# Designing a nanobody against tRNA 2-thiouridine synthesizing protein A

Target, from an unclassified Promicromonospora: MSDTLVDARGLRCPLPVIRLATAAKGLPAGAELTVLSTDPAAKLDVPAWCRMRGHEHVGTREHHAEAGDGAWEGRDGWAVTVRLN

Starting nanobody: QVQLVETGGGLVQAGGSLRLSCVASGGFDSIDKIGWFRQAPGKERDFVAGINLTTGKTYYQDSVKGRFTISRDNAKNTVYLQMNSLKPEDTAVYYCKARVPDPVYPWVSIWVWGRGTLVTVSS

Co-folded model of the target and the binder:
Amino acid sequence: MSDTLVDARGLRCPLPVIRLATAAKGLPAGAELTVLSTDPAAKLDVPAWCRMRGHEHVGTREHHAEAGDGAWEGRDGWAVTVRLN
Amino acid sequence: QVQLVETGGGLVQAGGSLRLSCVASGGFDSIDKIGWFRQAPGKERDFVAGINLTTGKTYYQDSVKGRFTISRDNAKNTVYLQMNSLKPEDTAVYYCKARVPDPVYPWVSIWVWGRGTLVTVSS
């Protein structure tokens, strides 16, 4: 298994972190999740959530939607990756 | 658990053709999207083509439109990438990627990668 992806693009604070937290409940320690967000607050809110819960913020990167007519994956944003404890 | 195996890579002269196969095992029916990505040396992995297995709709990177075709054979749990009019710039390791949506939360998914198959296009 490669990656668990949580799509929160188009949502504003606090919804991206709520979606991330919901997905995390079903996963064991050591699992990685990546949340996609268009709200720039997620770049700060996800690491803060990690500190609150004792998880690791692995990294933040720009997310570029897959090419073509834009319908395959949606829109650009940020990808914030965490690792659960 | 879903696993993907790519085959069909090799060495081909510019202008030639190859067909890549992505064979899925361990849950083909749970996959709703399969795409092809490629990674040239020293570059990030880039999208090439994709297919929505639920709707049949296909998607292509602009640089491959008209040259590459993605298709499926459900009886064989396989998605194909037909690559025509190959150019040296198409040289890369080609990966297939499958999306397995979460049954409860539609905005959660697992993305599964194959190991890759090397395509080399000589001039």
């Amino acid at each position: 298994m490669s990656d668990t992806l949580v799509d929160a693009r188009g949502l504003r604070c606090p919804l991206p972190v709520i979606r991330l937290a919901t997905a995390a409940k079903g996963l064991p320690a050591g699992a990685e999740l990546t949340v996609l967000s268009t709200d720039p607050a997620a770049k700060l809110d996800v690491p803060a959530w990690c500190r609150m819960r004792g998880h690791e913020h692995v990294g933040t990167r720009e997310h570029h939607a897959e090419a073509g007519d834009g319908a395959w994956e949606g829109r650009d944003g940020w990808a914030v990756t965490v690792r659960l404890n | 658990q879903v696993q993907l195996v790519e085959t069909g890579g090799g060495l081909v002269q510019a202008g030639g053709s190859l067909r890549l196969s992505c064979v899925a095992s361990g849950g083909f029916d749970s996959i709703d999207k399969i795409g092809w990505f490629r990674q040239a040396p020293g570059k990030e992995r880039d999208f090439v083509a994709g297919i929505n297995l639920t709707t049949g709709k296909t998607y292509y990177q602009d640089s491959v439109k008209g040259r590459f075709t993605i298709s499926r054979d459900n009886a064989k749990n396989t998605v194909y990438l037909q690559m025509n009019s190959l150019k040296p710039e198409d040289t890369a390791v080609y990966y297939c990627k499958a999306r397995v949506p979460d049954p409860v939360y539609p905005w959660v998914s697992i993305w599964v990668w194959g190991r890759g198959t090397l395509v080399t296009v000589s001039s």

In the starting model, the binder's CDR3 ran along a target strand, pairing backbones with Asp3, Leu5 and Asp7, and reached the helix bearing Arg19, Thr22 and Ala23. Binder Lys33, Phe47 and Tyr59 gathered around target Trp72, with Phe47 also touching target Glu66. Numbering is sequential along each chain rather than by an antibody scheme.

All structures were computed, and every binding outcome is a prediction from a modeled interface, not a measurement. Each variant was made from and compared with the working design, the best so far. Mutations were carried forward only where stated.

## Variant 1

Ile34Val, Thr58Leu and Ser109Leu were predicted to impair binding severely. No reliable pose emerged. Binder Ile34 and Thr58 had made little or no target contact, while Ser109 had paired its backbone with target Leu5. Leucine can keep that bond, so the contacts left the loss unexplained.

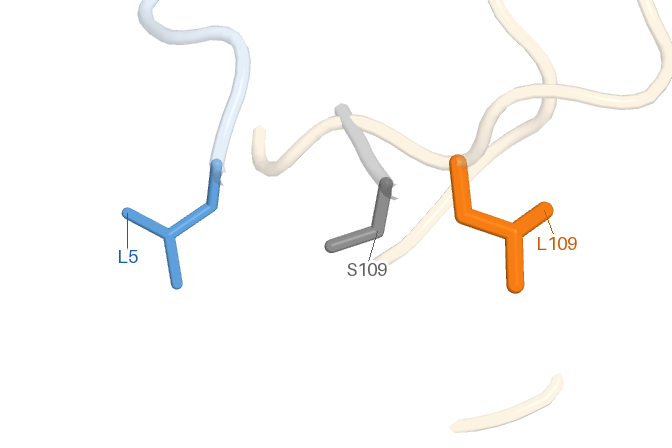
Ser109Leu overlaid on the earlier pose beside target Leu5, with the old side chain gray, the new one orange and target residues blue. Here and below, any dashes link polar atoms that lie close in one sampled model; a bond that most other predictions lack is treated as absent in the text.

## Variant 2

Predicted binding was reduced by Gly50Ser and Ile51Pro. Both CDR2 positions lost their faint contact with target Trp72, and binder Tyr59 stopped packing against it. Proline restricts the backbone and may have distorted the start of CDR2, although it was not tested alone.

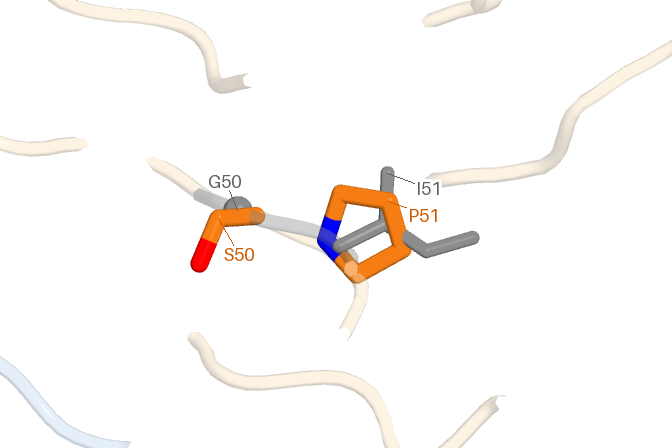
Gly50Ser and Ile51Pro, with the old binder overlaid on the new pose and no target residue near enough to draw.

## Variant 3

Gly50Lys, Tyr105His and Trp111Gln were expected to enhance affinity, and this variant became the working design. Where glycine had only grazed target Trp72, Lys50 formed a salt bridge with target Glu66, hydrogen-bonded to the Ala67 backbone and packed on Gly68. The pose shifted away from Trp72, bringing binder Tyr59 onto target Ala67 and Gly68.

Binder His105 still touched target Thr22, and Gln111 kept the backbone bond to target Asp3 and the packing on Leu5. A long, positive side chain plausibly suited the acidic loop, but the gain belonged to the mutations as a set.

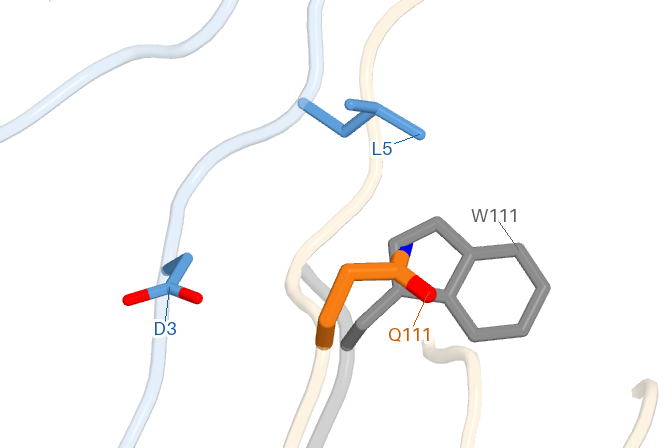
Trp111Gln beside target Asp3 and Leu5.

## Variant 4

With Tyr59Phe and Ser109Pro, predicted binding fell sharply. The complex could not be modeled with confidence. Proline lacks a backbone NH and fits poorly in paired strands, so it probably disrupted the bond between binder position 109 and target Leu5.

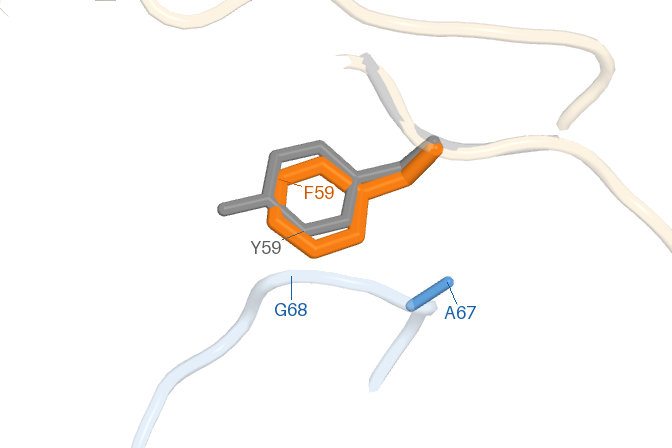
Tyr59Phe overlaid on the earlier pose near target Ala67 and Gly68.

## Variant 5

Tyr59Phe and Gln111Leu left predicted binding essentially unchanged. Binder Phe59 packed on target Ala67 and Gly68 as tyrosine had, and Leu111 retained the contacts with target Asp3 and Leu5. The hydroxyl at 59 seemed dispensable, which further implicated proline in variant 4.

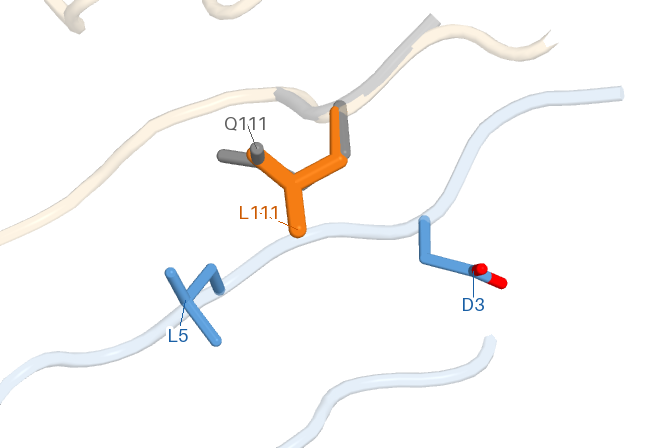
Gln111Leu beside target Asp3 and Leu5.

## Variant 6

The reversions Lys50Gly and Gln111Trp were expected to reduce affinity. The salt bridge to target Glu66 disappeared, binder Tyr59 left target Ala67 and Gly68, and binder Lys33, Phe47 and Trp111 settled against target Trp72. Since binder His105 remained, it apparently could not deliver the earlier gain alone.

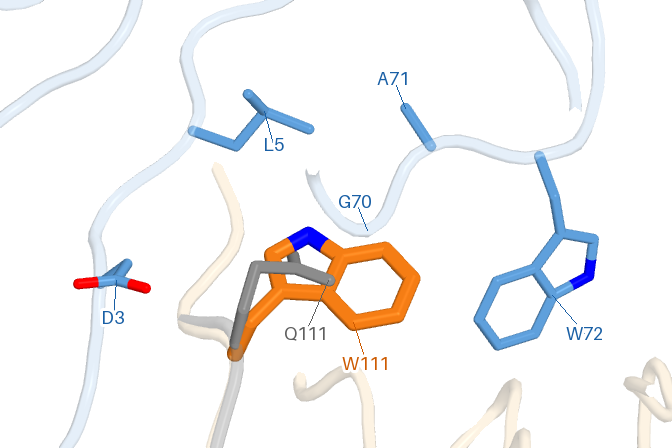
Gln111Trp with target Asp3, Leu5, Gly70, Ala71 and Trp72.

## Variant 7

Predicted binding stayed about level with Lys50His, Tyr59Met and Gln111Gly. Binder His50 made no lasting contact and Met59 only brushed target Glu66, but Gly111 kept the backbone pairing with target Asp3. In a shifted pose, binder Arg99 formed a salt bridge with target Asp3 and packed on Leu5, perhaps compensating for the weaker hold on the loop.

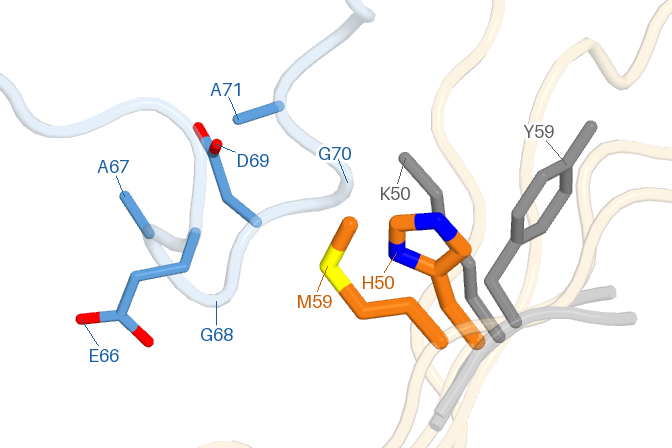
Lys50His and Tyr59Met beside target residues Glu66 through Ala71.

## Variant 8

Tyr59Phe, Trp107Tyr and Ile110Val made no appreciable difference to predicted binding. Binder Tyr107 kept the backbone bond to target Asp7 and the packing on Val6 and Arg19, trading contact with Thr22 for packing on Asp7. Binder Phe59 stayed on the loop, and Val110 remained peripheral. A smaller aromatic ring was evidently tolerable at 107 here.

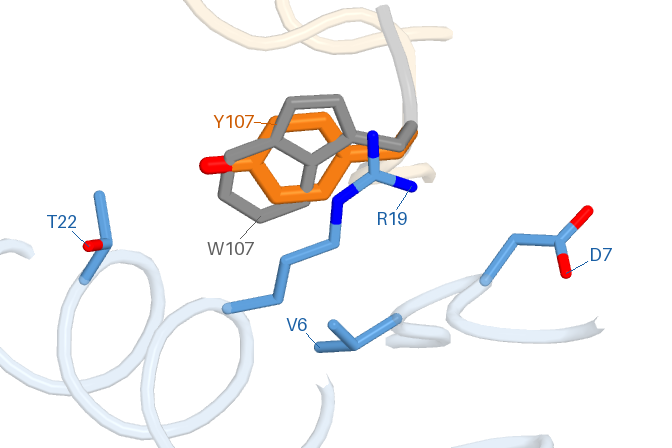
Trp107Tyr among target Val6, Asp7, Arg19 and Thr22.

## Variant 9

A large loss of affinity was predicted for Trp107Leu and Val108Leu. The model gave no dependable pose. Binder Trp107 had spanned strand and helix, touching target Val6, Arg19 and Thr22, while Val108 lay near target Ala23. Losing the broad ring, crowding the neighboring position, or both could have been responsible.

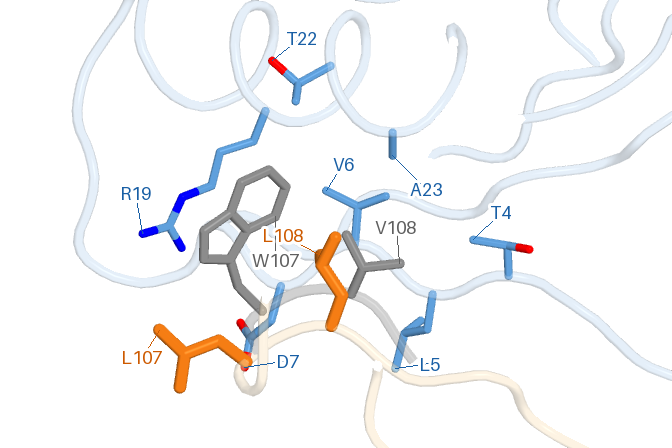
Trp107Leu and Val108Leu overlaid on the earlier pose, near target Thr4 through Asp7, Arg19, Thr22 and Ala23.

## Variant 10

Trp107Phe, Ser109Ile and Gln111Trp were predicted to impair binding. The backbone pairing survived, and binder Ile109 added packing on target Leu5, but Phe107 no longer reached target Val6. Binder Lys50 also lost contact with target Gly68, and binder Tyr59 with target Ala67. The added hydrophobic contact apparently did not offset these losses.

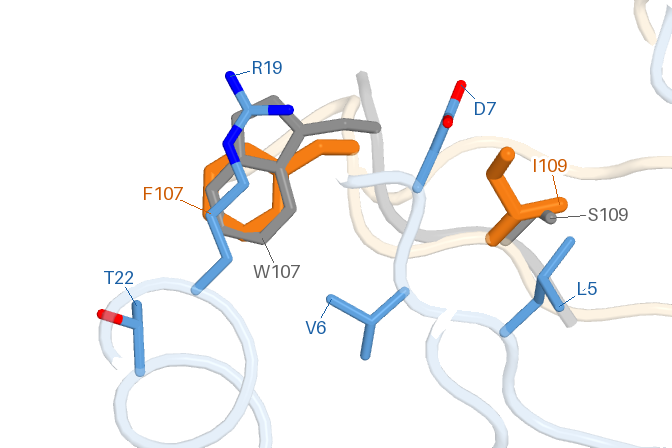
Trp107Phe and Ser109Ile with target Leu5, Val6, Asp7, Arg19 and Thr22.

## Variant 11

Predicted binding was greatly improved by Lys97Leu and Ser109Tyr, and both entered the working design. Binder Lys97 had only grazed target Glu66, and Leu97 made no persistent contact. Binder Tyr109 kept serine's backbone bond to target Leu5.

The new interactions arose elsewhere: binder Lys50 gained a salt bridge with target Asp69, binder Arg99 one with target Glu66, and binder Gln111 a further hydrogen bond to target Asp3. The pair may have settled CDR3 into a shape that better presented these polar groups, but neither mutation was isolated.

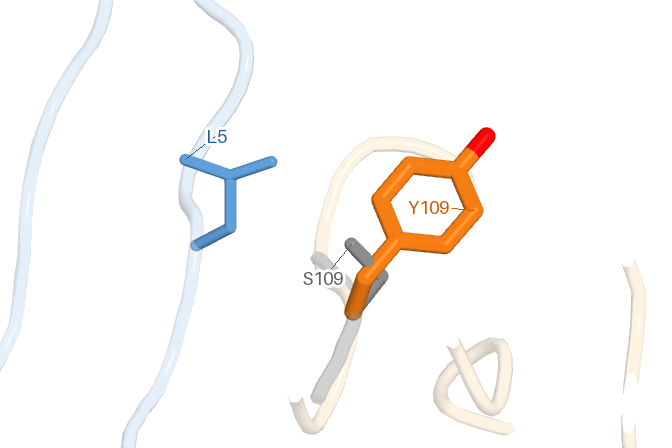
Ser109Tyr beside target Leu5.

## Variant 12

Tyr59Met, Trp107Tyr and Gln111Met were expected to reduce affinity markedly. Binder Met59 traded target Gly68 for Glu66, Tyr107 lost target Thr22, and Met111 could not make glutamine's side-chain hydrogen bond to target Asp3. Both newly gained salt bridges vanished too. Met59 and Tyr107 had each appeared in neutral variants, so their cost may have depended on the surrounding residues.

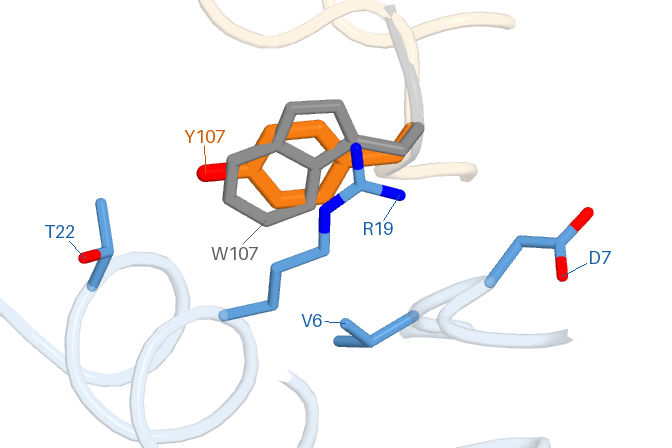
Trp107Tyr with target Val6, Asp7, Arg19 and Thr22.

## Variant 13

For Tyr59His and Ile110Met, predicted binding was strongly reduced. Binder Met110 gained packing on target Ser2, but His59 let go of target Ala67 and Gly68. The pose moved toward target Trp72, and binder Lys50 lost its bonds to target Glu66, Ala67 and Asp69. A smaller, more polar ring at 59 may have supported the loop poorly.

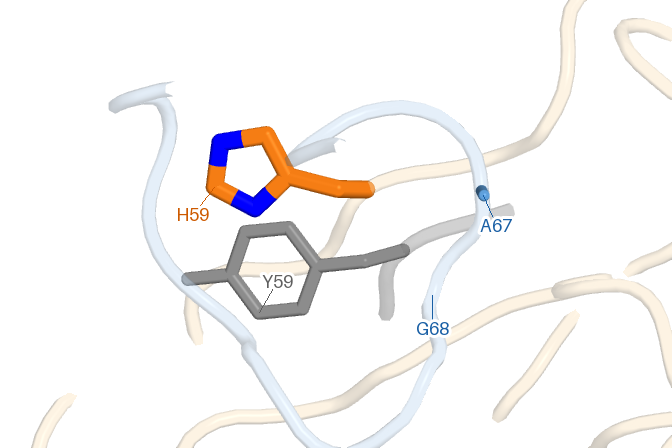
Tyr59His near target Ala67 and Gly68.

## Variant 14

Lys33Tyr and Tyr109Arg were predicted to impair binding heavily. No trustworthy pose was found. Binder Lys33 had held no stable target contact, and Tyr109 had bonded to target Leu5 through its backbone, so the contacts did not reveal the cause.

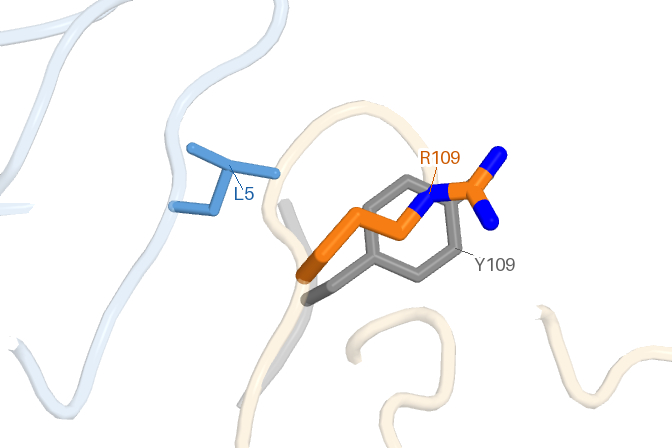
Tyr109Arg beside target Leu5.

## Variant 15

Expected affinity dropped steeply with Arg99Lys and His105Asn. Binder Lys99 kept the positive charge but not the salt bridge to target Glu66, and Asn105 only skimmed target Thr22, where histidine had packed. Arginine's longer reach and broad guanidinium group may have mattered, as may the ring at 105.

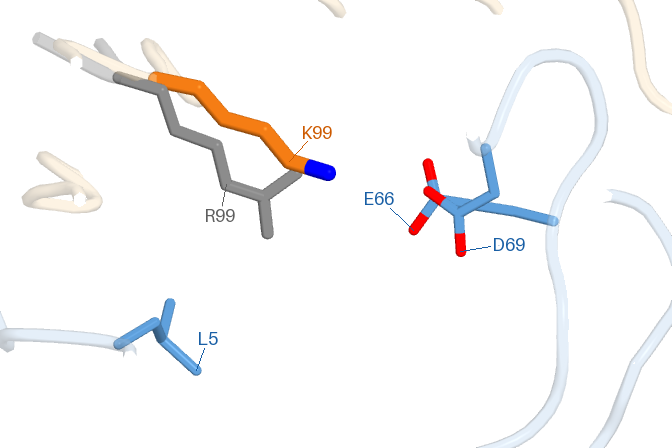
Arg99Lys near target Leu5, Glu66 and Asp69.

## Variant 16

Arg99Lys, Tyr109His and Ile110Trp also reduced predicted binding substantially. Binder His109 preserved the backbone bond to target Leu5, and Trp110 gained packing on target Ser2. Lysine at 99 again missed the salt bridge to target Glu66, suggesting that charge alone was insufficient there.

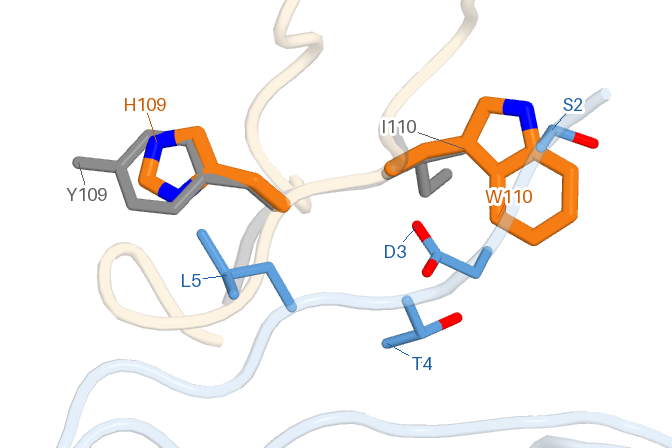
Tyr109His and Ile110Trp along target Ser2, Asp3, Thr4 and Leu5.

## Variant 17

Ile34Met and Gln111Trp were expected to weaken affinity considerably. Binder position 34 stayed clear of the target. Binder Trp111 retained its backbone pairing and its packing on target Leu5 but lost glutamine's additional contacts with target Asp3, and binder Arg99 lost its salt bridge. The bulky indole may have disturbed this polar arrangement.

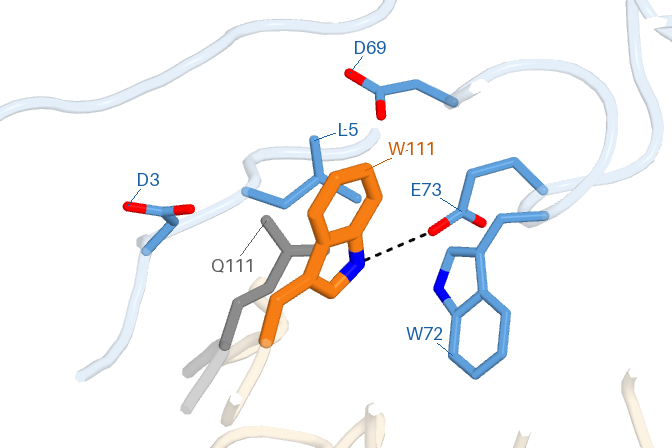
Gln111Trp with target Asp3, Leu5, Asp69, Trp72 and Glu73.

## Variant 18

Predicted binding was much reduced by Lys33Arg, Tyr59Arg and Val108Arg. Binder Arg33 and Arg59 formed salt bridges with target Glu73 and Glu66, respectively, and Arg108 added packing on target Thr4. However, the pose shifted, position 59 left target Ala67 and Gly68, and binder His105 left target Thr22. The new charge pairs seemed to come at the expense of the existing fit.

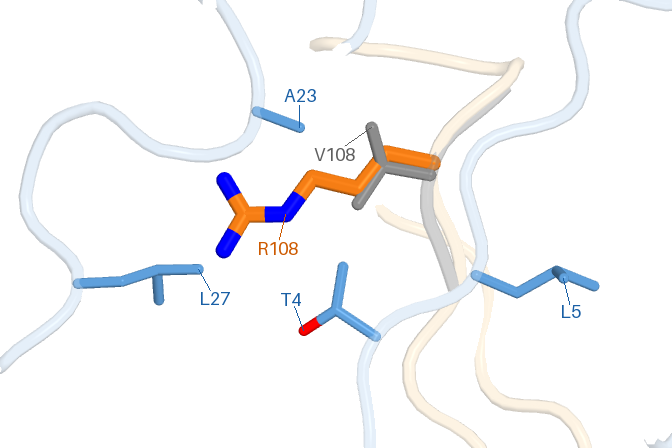
Val108Arg among target Thr4, Leu5, Ala23 and Leu27.

## Variant 19

Tyr59Trp and Arg99Glu were predicted to impair binding to a large degree. Binder Trp59 still packed on target Ala67 and Gly68, but Glu99 lost the salt bridge to target Glu66, and binder Lys50 lost its bonds to target Ala67 and Asp69. Repulsion between the new carboxylate and the acidic loop was a likely contributor.

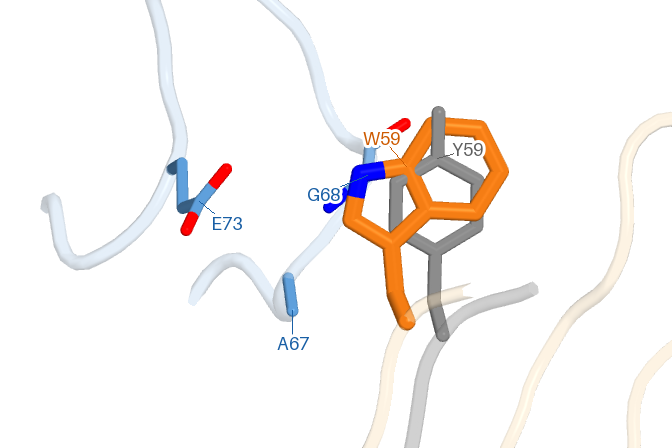
Tyr59Trp near target Ala67, Gly68 and Glu73.

## The final design

Variant 11 was the best overall: QVQLVETGGGLVQAGGSLRLSCVASGGFDSIDKIGWFRQAPGKERDFVAKINLTTGKTYYQDSVKGRFTISRDNAKNTVYLQMNSLKPEDTAVYYCLARVPDPVHPWVYIQVWGRGTLVTVSS

It carried Gly50Lys, Lys97Leu, Tyr105His, Ser109Tyr and Trp111Gln. Its predicted binding was greatly improved over the start, with a confidently modeled interface.

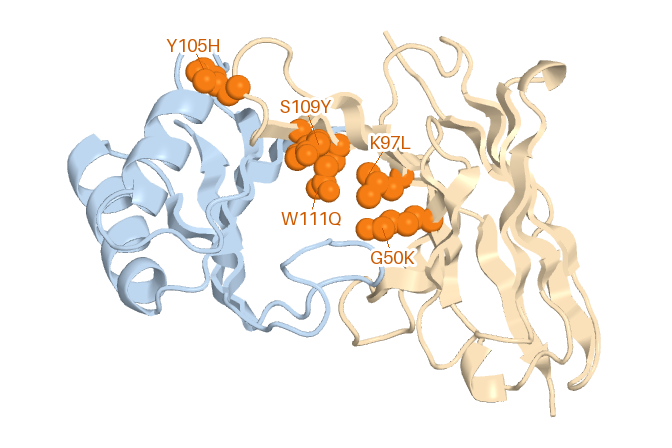
The final complex, with the target pale blue, the binder pale orange and side chains that differ from the start as orange spheres.

## What this target wants from a binder

The predictions favored a binder that paired with the target's N-terminal strand. Binder positions 107, 109, 111 and 113 made backbone bonds to target Asp7, Leu5, Asp3 and Met1. The preferred side chains were a broad aromatic at 107, ideally tryptophan, between strand and helix, and glutamine at 111 to hydrogen-bond with target Asp3. Binder His105 and Val108 covered target Thr22 and Ala23. Tyr109 and Leu97 were favored as a pair, apparently acting indirectly.

At the target's acidic loop, the models favored well-placed positive charge: binder Lys50 for Glu66 and Asp69, and binder Arg99 for Glu66. Tyrosine at binder position 59, or phenylalanine in an earlier background, lay against target Ala67 and Gly68. From the framework, binder Phe47 packed on the same loop and Glu44 paired with target Arg61.

The predictions argued against proline in the paired strand, lysine or glutamate at 99, tryptophan at 111, indiscriminate added arginines and poses that drifted back toward target Trp72. These substitutions were all tested alongside others, so the warnings are inferences from combined changes.